# Reshaping a minibinder's interface with an EVE domain protein

The binder covered a surface of an EVE domain-containing protein from Bullifex where exposed strands meet the N-terminal helix and a neighboring loop. This patch mixes hydrophobic side chains with acidic ones, and the 88-residue minibinder lay across it mainly through its third and fourth helices.

Target sequence: MDREAIEFIKEKESQIGAKIGWRTFSTWFGSNNGILREYGVFLCAFDDSLYFEDFERLPTFLGYPIQRKKKVEYVRYDRTIKASDIKAITLVRKRDAEKAIREKALNPLPKANKLISLFAKTVTQVELSSGELLYFELISIKEFEKIVKELKNGSI

Starting binder: RDRREARRLIRRVLRSVDERRLFRRLTREDRRNYGRQFRINFLSNVDQLLSSGSLNEKEIRKKLKRYAKMGKRMLGRMMRRIYRRVFQ

Co-folded model of the target and the binder:
Amino acid sequence: MDREAIEFIKEKESQIGAKIGWRTFSTWFGSNNGILREYGVFLCAFDDSLYFEDFERLPTFLGYPIQRKKKVEYVRYDRTIKASDIKAITLVRKRDAEKAIREKALNPLPKANKLISLFAKTVTQVELSSGELLYFELISIKEFEKIVKELKNGSI
Amino acid sequence: RDRREARRLIRRVLRSVDERRLFRRLTREDRRNYGRQFRINFLSNVDQLLSSGSLNEKEIRKKLKRYAKMGKRMLGRMMRRIYRRVFQ
């Protein structure tokens, strides 16, 4: 077992104030009310919620941050989502999700069929009760669905 | 055995996302930071996977390859963003 991995989890549990019952890494592509992103995130479950934060940072040169002055300032993105706010979880075409984010589509995308899932890039669409649509590349949608169910039942 | 395979896959992923467009020190420093974050997350997920006891060796190896493939895409995207922020 890796010492750094153990210490990282302990540090996050201290920051969150709760024990992490499940974790993964993912790519977060953004939401239908935002801009297209392709950020690597740490994604975890605790109590009744999911939490994710990006692990990007500003590039540096000689120890000092470097960025263009007219670009949006980098700020670490983090977010907590109550499992009870998750209405639906759907595997969709990545190409369609990217379009939906750019166009700020109001309606969820249809499920990618089994053939598309085998041969085309897909992402996980997470529909919130608010109508917001979030898009992730997850290792396993089935595992994610199980975790959300466990969070709703308070068994995480 | 499976932890050795995971560490080998981590090294392969990190090597494969090397970008030569950035200044060497900048690339090395940022690669080390993001590589460390990826390694920690990858190993944390491996420990979680192995502790479940619910998957056979073949299924575990399949998941490890999926982790590696996703990590390669994620780190590649990240390096391209660093390039754009430095040189655009």
């Amino acid at each position: 077992m890796d010492r750094e991995a153990i210490e990282f989890i302990k540090e996050k549990e201290s920051q969150i104030g709760a024990k992490i019952g499940w974790r993964t890494f993912s790519t977060w592509f953004g939401s239908n009310n935002g801009i297209l992103r392709e950020y690597g995130v740490f994604l975890c479950a605790f109590d009744d919620s999911l939490y994710f934060e990006d692990f990007e940072r500003l590039p540096t040169f000689l120890g000092y941050p470097i960025q263009r002055k007219k670009k949006v300032e980098y700020v670490r993105y983090d977010r907590t989502i109550k499992a009870s706010d998750i209405k639906a979880i759907t595997l969709v075409r990545k190409r369609d999700a990217e379009k939906a984010i750019r166009e700020k589509a109001l309606n969820p995308l249809p499920k990618a069929n089994k053939l598309i899932s085998l041969f085309a890039k897909t992402v996980t669409q997470v529909e919130l009760s608010s109508g917001e649509l979030l898009y992730f590349e997850l290792i396993s949608i089935k595992e994610f669905e199980k975790i959300v169910k466990e969070l709703k039942n308070g068994s995480i | 055995r499976d932890r050795r395979e995971a560490r080998r896959l981590i090294r392969r992923v990190l090597r494969s996302v090397d970008e030569r467009r950035l200044f060497r020190r900048l690339t090395r420093e940022d690669r080390r930071n993001y590589g460390r974050q990826f390694r920690i997350n990858f190993l944390s997920n491996v420990d979680q996977l192995l502790s479940s006891g619910s998957l056979n060796e073949k299924e575990i190896r399949k998941k490890l390859k999926r982790y590696a493939k996703m990590g390669k895409r994620m780190l590649g995207r990240m390096m391209r963003r660093i390039y754009r922020r430095v040189f655009q």

All structures here were computed, and every change in binding is a judgment drawn from a model's scoring of the predicted interface, not a measurement. Each design was compared with the parent sequence, meaning the best one up to that point.

## 1. D30G and R73Y

Binder D30, in helix 3, rested against target P59, while binder R73, in helix 4, formed a salt bridge with target E137.

Predicted affinity decreased sharply, and the starting binder remained the parent sequence. No reliable bound structure emerged. Tyrosine cannot supply the charge for that bridge, and glycine tends to destabilize helices, so either replacement could have been responsible.

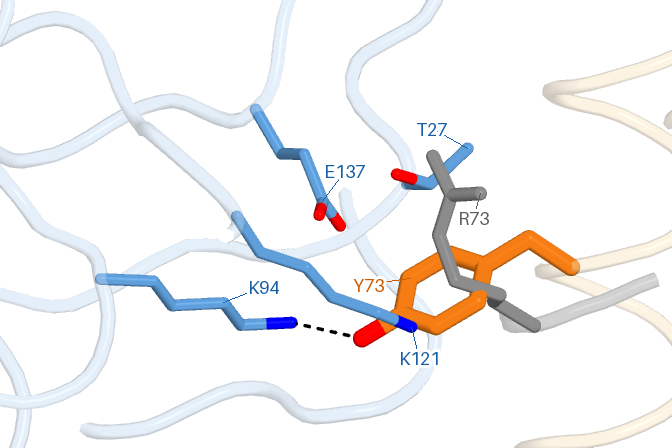
R73Y near target T27, K94, K121 and E137, with the old side chain in gray, the new one in orange and target residues in blue. Only one of the repeated predictions is pictured each time, with dashes for its possible hydrogen bonds; the text counts only contacts that most of the models share.

## 2. N45V and M74I

Binder N45, in helix 3, touched target T24. Binder M74, in helix 4, lay against target F25, G40 and F55.

The pair was predicted to boost binding, and this design became the parent sequence. V45 and I74 kept the same partners. Binder N41 gained contact with target F42, and binder Y67 a hydrogen bond to target T24, although binder S44 and R77 each lost a hydrogen bond. Compact, branched hydrophobic side chains may fit these strands better, but the two contributions could not be separated.

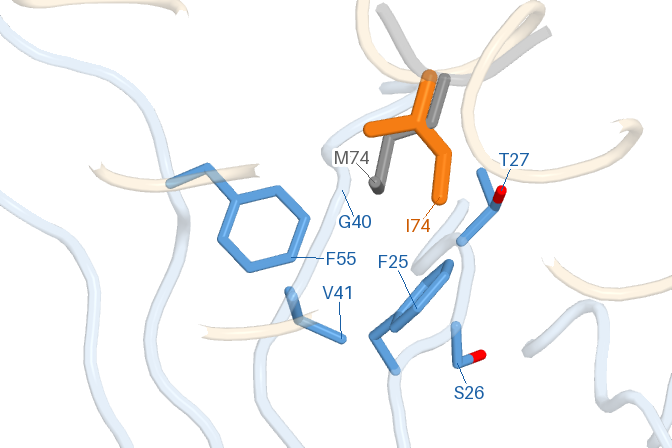
M74I beside target F25, G40 and F55.

## 3. F38Y and D47M

Both positions lie in helix 3, where binder F38 contacted target F25 and binder D47 contacted target M1.

Predicted binding was much weaker, so neither replacement was kept. The model could not place the binder with confidence. The added hydroxyl may have been unwelcome beside an aromatic ring, or the acid may have been useful near target R23.

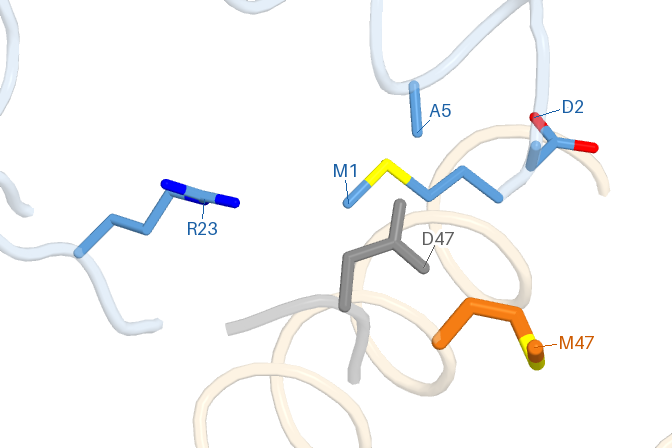
D47M, overlaid on the parent's pose, with target M1, D2, A5 and R23.

## 4. R73Y and R77Y

These helix 4 arginines both formed salt bridges, R73 with target E137 and R77 with target E38. Binder R77 also sat near a like charge, target K94.

The design was expected to be a far weaker binder and was dropped. Its placement was uncertain. Any relief from repulsion by K94 was probably outweighed by leaving the glutamates without their partners.

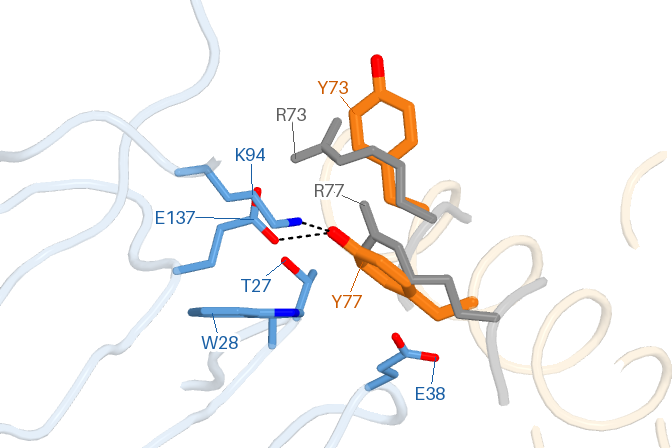
R77Y and R73Y among target T27, E38, K94 and E137.

## 5. R77A and R81Y

Binder R77 paired with target E38. One turn along, binder R81 hydrogen-bonded to the backbone of E38, leaned on target Y39 and formed a salt bridge with target E56.

Predicted affinity fell steeply, leaving the parent sequence unchanged. No dependable complex was obtained. Neither alanine nor tyrosine offers a positive charge, which this acidic stretch appears to favor.

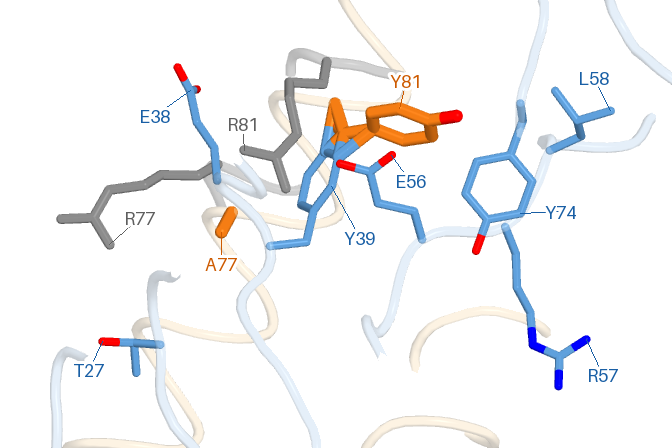
R81Y and R77A near target E38, Y39 and E56.

## 6. F42Y, D47Q, G71K and I74L

Binder F42 and I74 both contacted target F25, with I74 also reaching target G40 and F55. Binder G71 only grazed F25, and binder D47 touched target M1.

Together the replacements were predicted to diminish binding greatly and were discarded. The binding mode was unresolved. A lysine in place of glycine could crowd the F25 pocket while bringing charge into it, though the other changes may also have hurt.

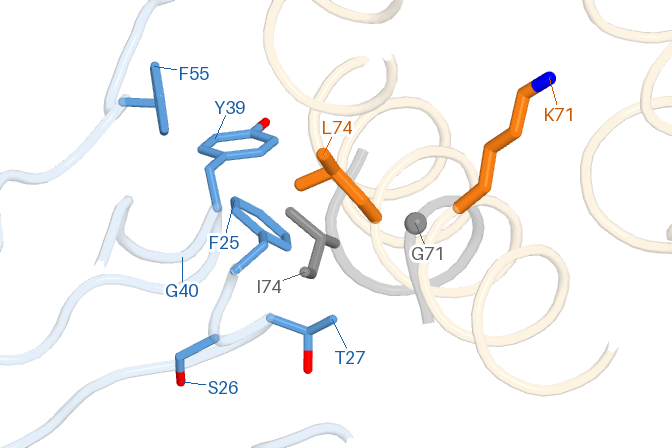
I74L and G71K around target F25, G40 and F55.

## 7. Q37Y and S44D

In helix 3, binder Q37 brushed target F8 and F55. Binder S44 touched target I9 and made a backbone hydrogen bond to target R23.

This design was predicted to bind far more weakly and was set aside. It had no trustworthy pose. Aspartate may be costly to bury beside I9, and tyrosine may be too bulky for the space by the phenylalanines.

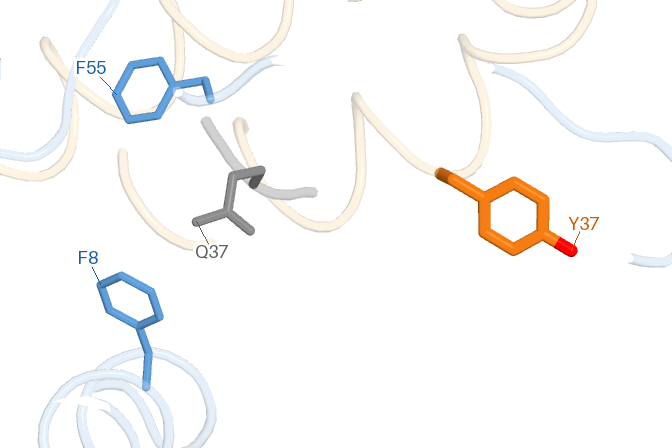
Q37Y, superimposed on the parent's pose, with target F8 and F55.

## 8. L43K and R73F

Binder L43 lay against target D2, and binder R73 paired with target E137.

A large decrease in predicted affinity ruled the pair out. The model found no convincing arrangement, even though lysine might have complemented D2. Every design with an aromatic residue at binder position 73 had now fared badly, suggesting that the salt bridge mattered, although that position was never changed alone.

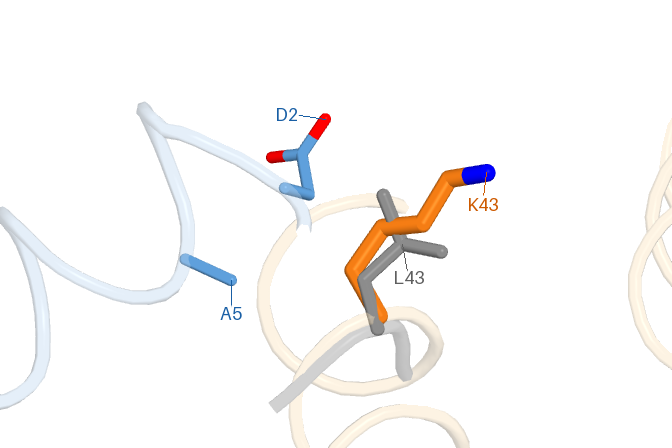
L43K, laid onto the parent's pose, beside target D2 and A5.

## 9. R3F and Q48D

Binder R3, in helix 1, touched target M1. Binder Q48, in helix 3, contacted target W22 and R23 and hydrogen-bonded to the backbone of R23.

Predicted binding was weaker, and the parent sequence stood. F3 still touched M1, but D48 retained only the contact with R23, and binder M70 lost contact with target L138. Aspartate is shorter than glutamine and has no amide to donate a hydrogen bond, which plausibly contributed.

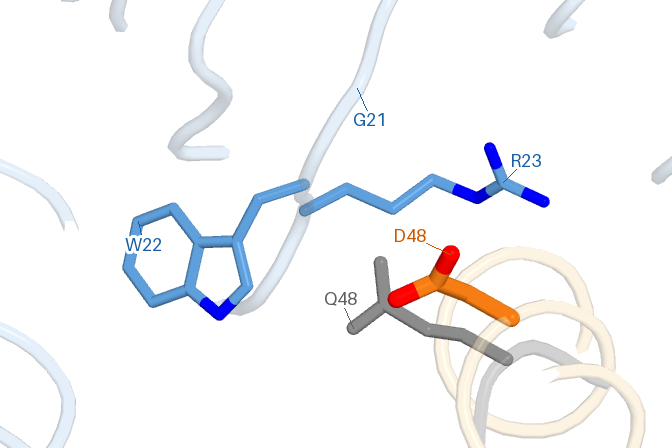
Q48D next to target G21, W22 and R23.

## 10. Q48N and R81E

Binder Q48 engaged target W22 and R23, while binder R81 engaged target E38, Y39 and E56.

The result was expected to be a much weaker binder and was not pursued. No secure pose was found. Reversing the charge at position 81 probably turned attraction into repulsion, and asparagine may have held its amide short of the R23 backbone.

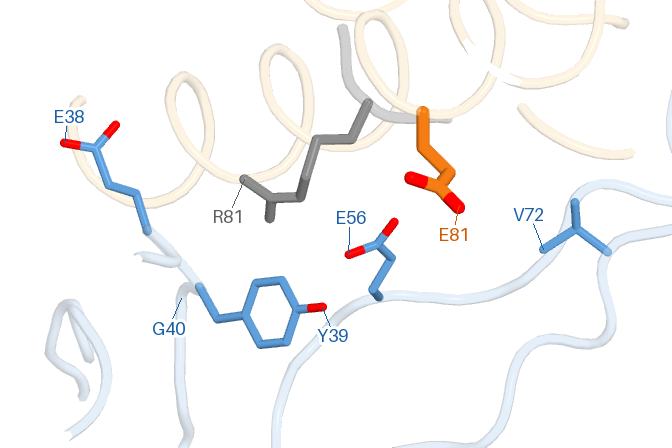
R81E, overlaid on the parent's pose, near target E38, Y39 and E56.

## 11. Q37M, Q48E, I74V and Q88I

Binder Q37 lightly touched target F8 and F55, and binder Q48 bonded to the target R23 backbone. Binder I74 spanned target F25, G40 and F55, while the terminal Q88 skimmed target K69.

Predicted affinity decreased markedly, so none was retained. Some contacts were new: M37 met target F55 and R57, I88 made a backbone hydrogen bond to target R68, and binder R77 engaged target T27 and E137. However, V74 reached only F55, E48 lost the hydrogen bond, and binder D47 left target M1. Thinner packing at the center may have outweighed the gains around the edge.

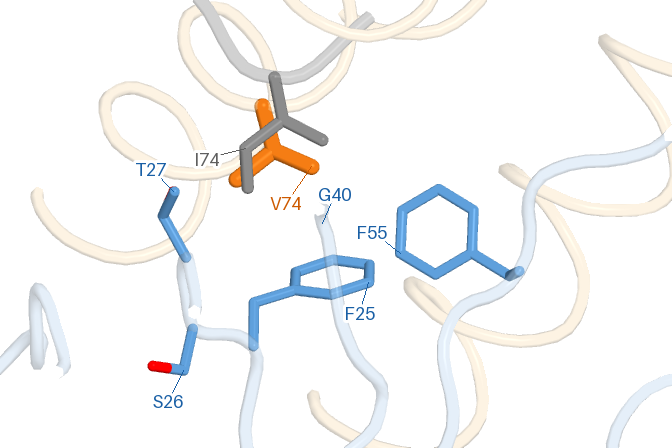
I74V with target F25, G40 and F55.

## 12. R7A, L43N, V45I and M78F

Binder R7 formed a salt bridge with target D2, which binder L43 also touched. Binder V45 contacted target T24, and binder M78 target E56.

The design was predicted to bind much more weakly and was rejected. Without a credible complex, the cause stayed unclear. Both partners of D2 had changed, and the bulkier residues at 45 and 78 may have fitted poorly.

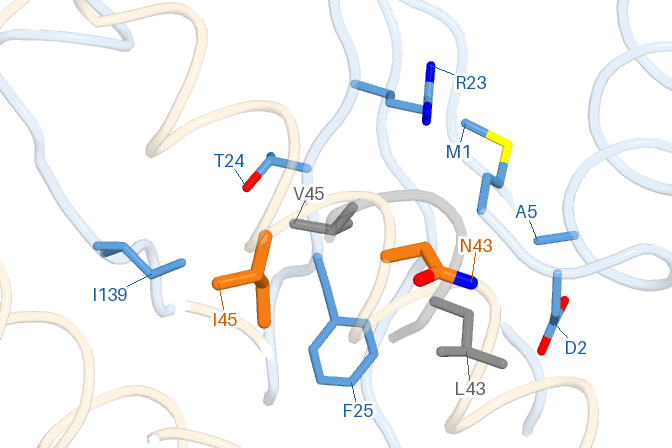
L43N and V45I near target D2, R23, T24 and F25.

## 13. R7L, Y34S, I40T and I74T

Binder R7 paired with target D2, and binder Y34 lay along target R57. Binder I40 contacted target E4 and F8, and binder I74 target F25, G40 and F55.

These replacements were predicted to diminish binding severely and were not carried forward. The model settled on no clear pose. Threonine is smaller and more polar than isoleucine, so it probably covered both aromatic patches poorly, while leucine could not preserve the salt bridge.

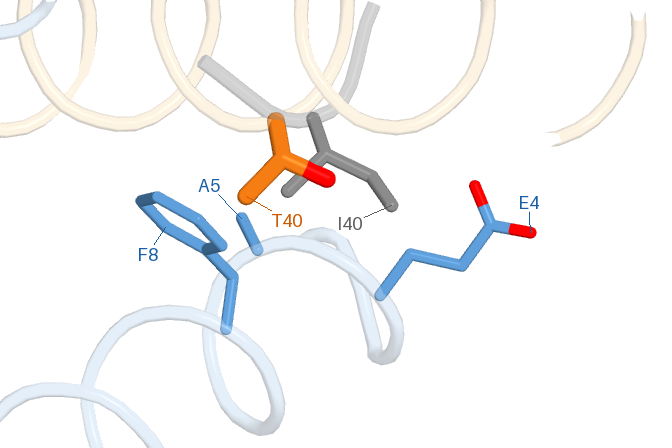
I40T facing target E4, A5 and F8.

## 14. M70R and Q88N

Binder M70, in helix 4, nestled among target F25, S26, E137, L138 and I139. Binder Q88 made only glancing contact with target K69.

Predicted binding was far weaker, and the parent sequence was retained. The complex could not be modelled reliably. M70R is the likelier cause, since it put a charge into a largely hydrophobic niche, and the nearby E137 already had an arginine partner.

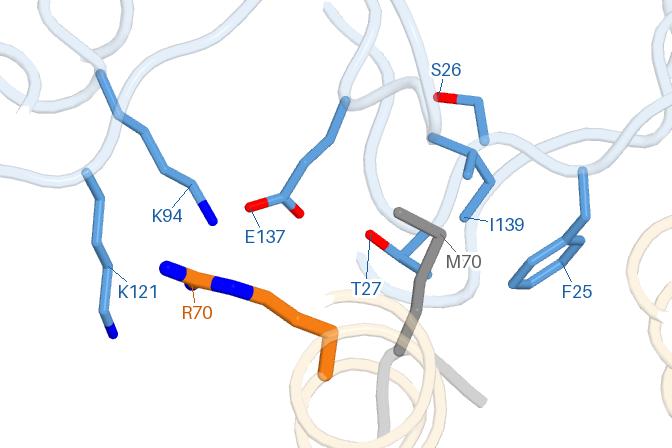
M70R among target F25, S26, E137 and I139.

## 15. N33V, F42V, S44D and V45Y

All four sites lie in helix 3. Binder N33 grazed target R57, while binder F42 touched target F25, S44 target I9 and R23, and V45 target T24.

Predicted affinity dropped heavily, and the design was abandoned. Its pose was undetermined. As in design 7, aspartate may have suited position 44 poorly, but shrinking F42 or enlarging V45 could also have spoiled the fit against the strand.

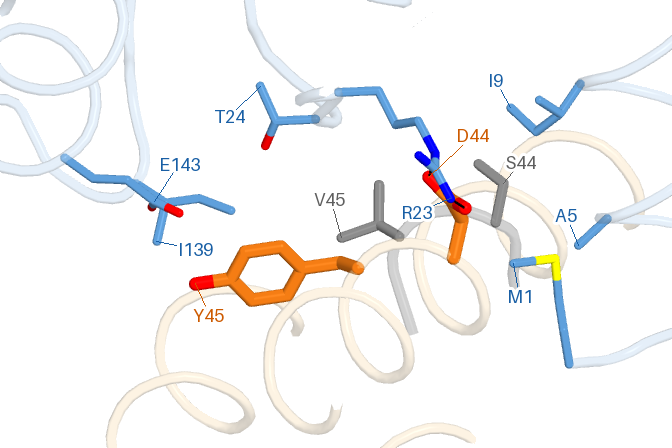
S44D and V45Y near target A5, I9, R23 and T24.

## 16. N33M, Q37D, S44L and L75I

Binder N33 was in marginal contact with target R57, as was binder Q37 with target F8 and F55. Binder S44 met target I9 and R23, and binder L75, in helix 4, had no consistent partner.

This design was predicted to bind more tightly and became the parent sequence. L44 contacted target A5, F8, I9 and R23 while keeping the backbone hydrogen bond. D37 rested against target F55, and M33 and I75 made no lasting target contact. Binder N41 and V45 also reached target F25, and binder F87 reached target I66, though binder M70 lost target L138. Leucine filling a hydrophobic hollow is the most plausible explanation, but it was not tested alone.

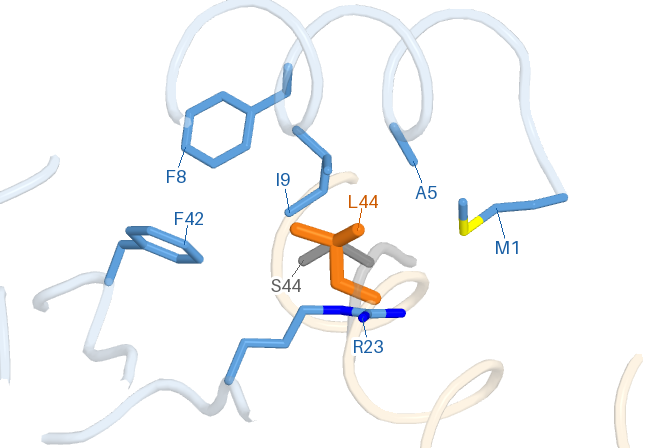
S44L beside target A5, F8, I9 and R23.

## The final design and what the predictions favor

Design 16 was the best overall, combining N45V and M74I with N33M, Q37D, S44L and L75I. Its interface was modelled confidently, and it was predicted to bind far more tightly than the starting binder.

Final binder: RDRREARRLIRRVLRSVDERRLFRRLTREDRRMYGRDFRINFLLVVDQLLSSGSLNEKEIRKKLKRYAKMGKRIIGRMMRRIYRRVFQ

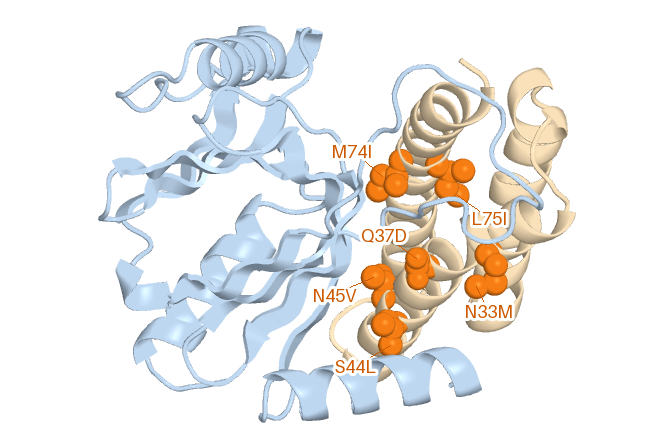
The final complex, with the target in pale blue, the binder in pale orange and side chains that differ from the start as orange spheres.

Because the replacements came in groups, the preferences at single positions remain inferences. The predictions favor a hydrophobic center around target F25, supplied by binder F38, F42, V45, Y67, M70 and I74. They also favor aliphatic side chains at binder positions 40 and 44, against target A5, F8 and I9.

Around that center, the favored binder keeps R73, R77 and R81 opposite target E137, E38 and E56. Glutamine at binder position 48 offers both the reach and the amide to bond with the target R23 backbone.

The predictions argue against removing or reversing those positive charges, putting charge at binder positions 44, 70 or 71, shrinking I40 or I74, and enlarging V45. They favor close hydrophobic packing at the center with the surrounding salt bridges and hydrogen bonds preserved.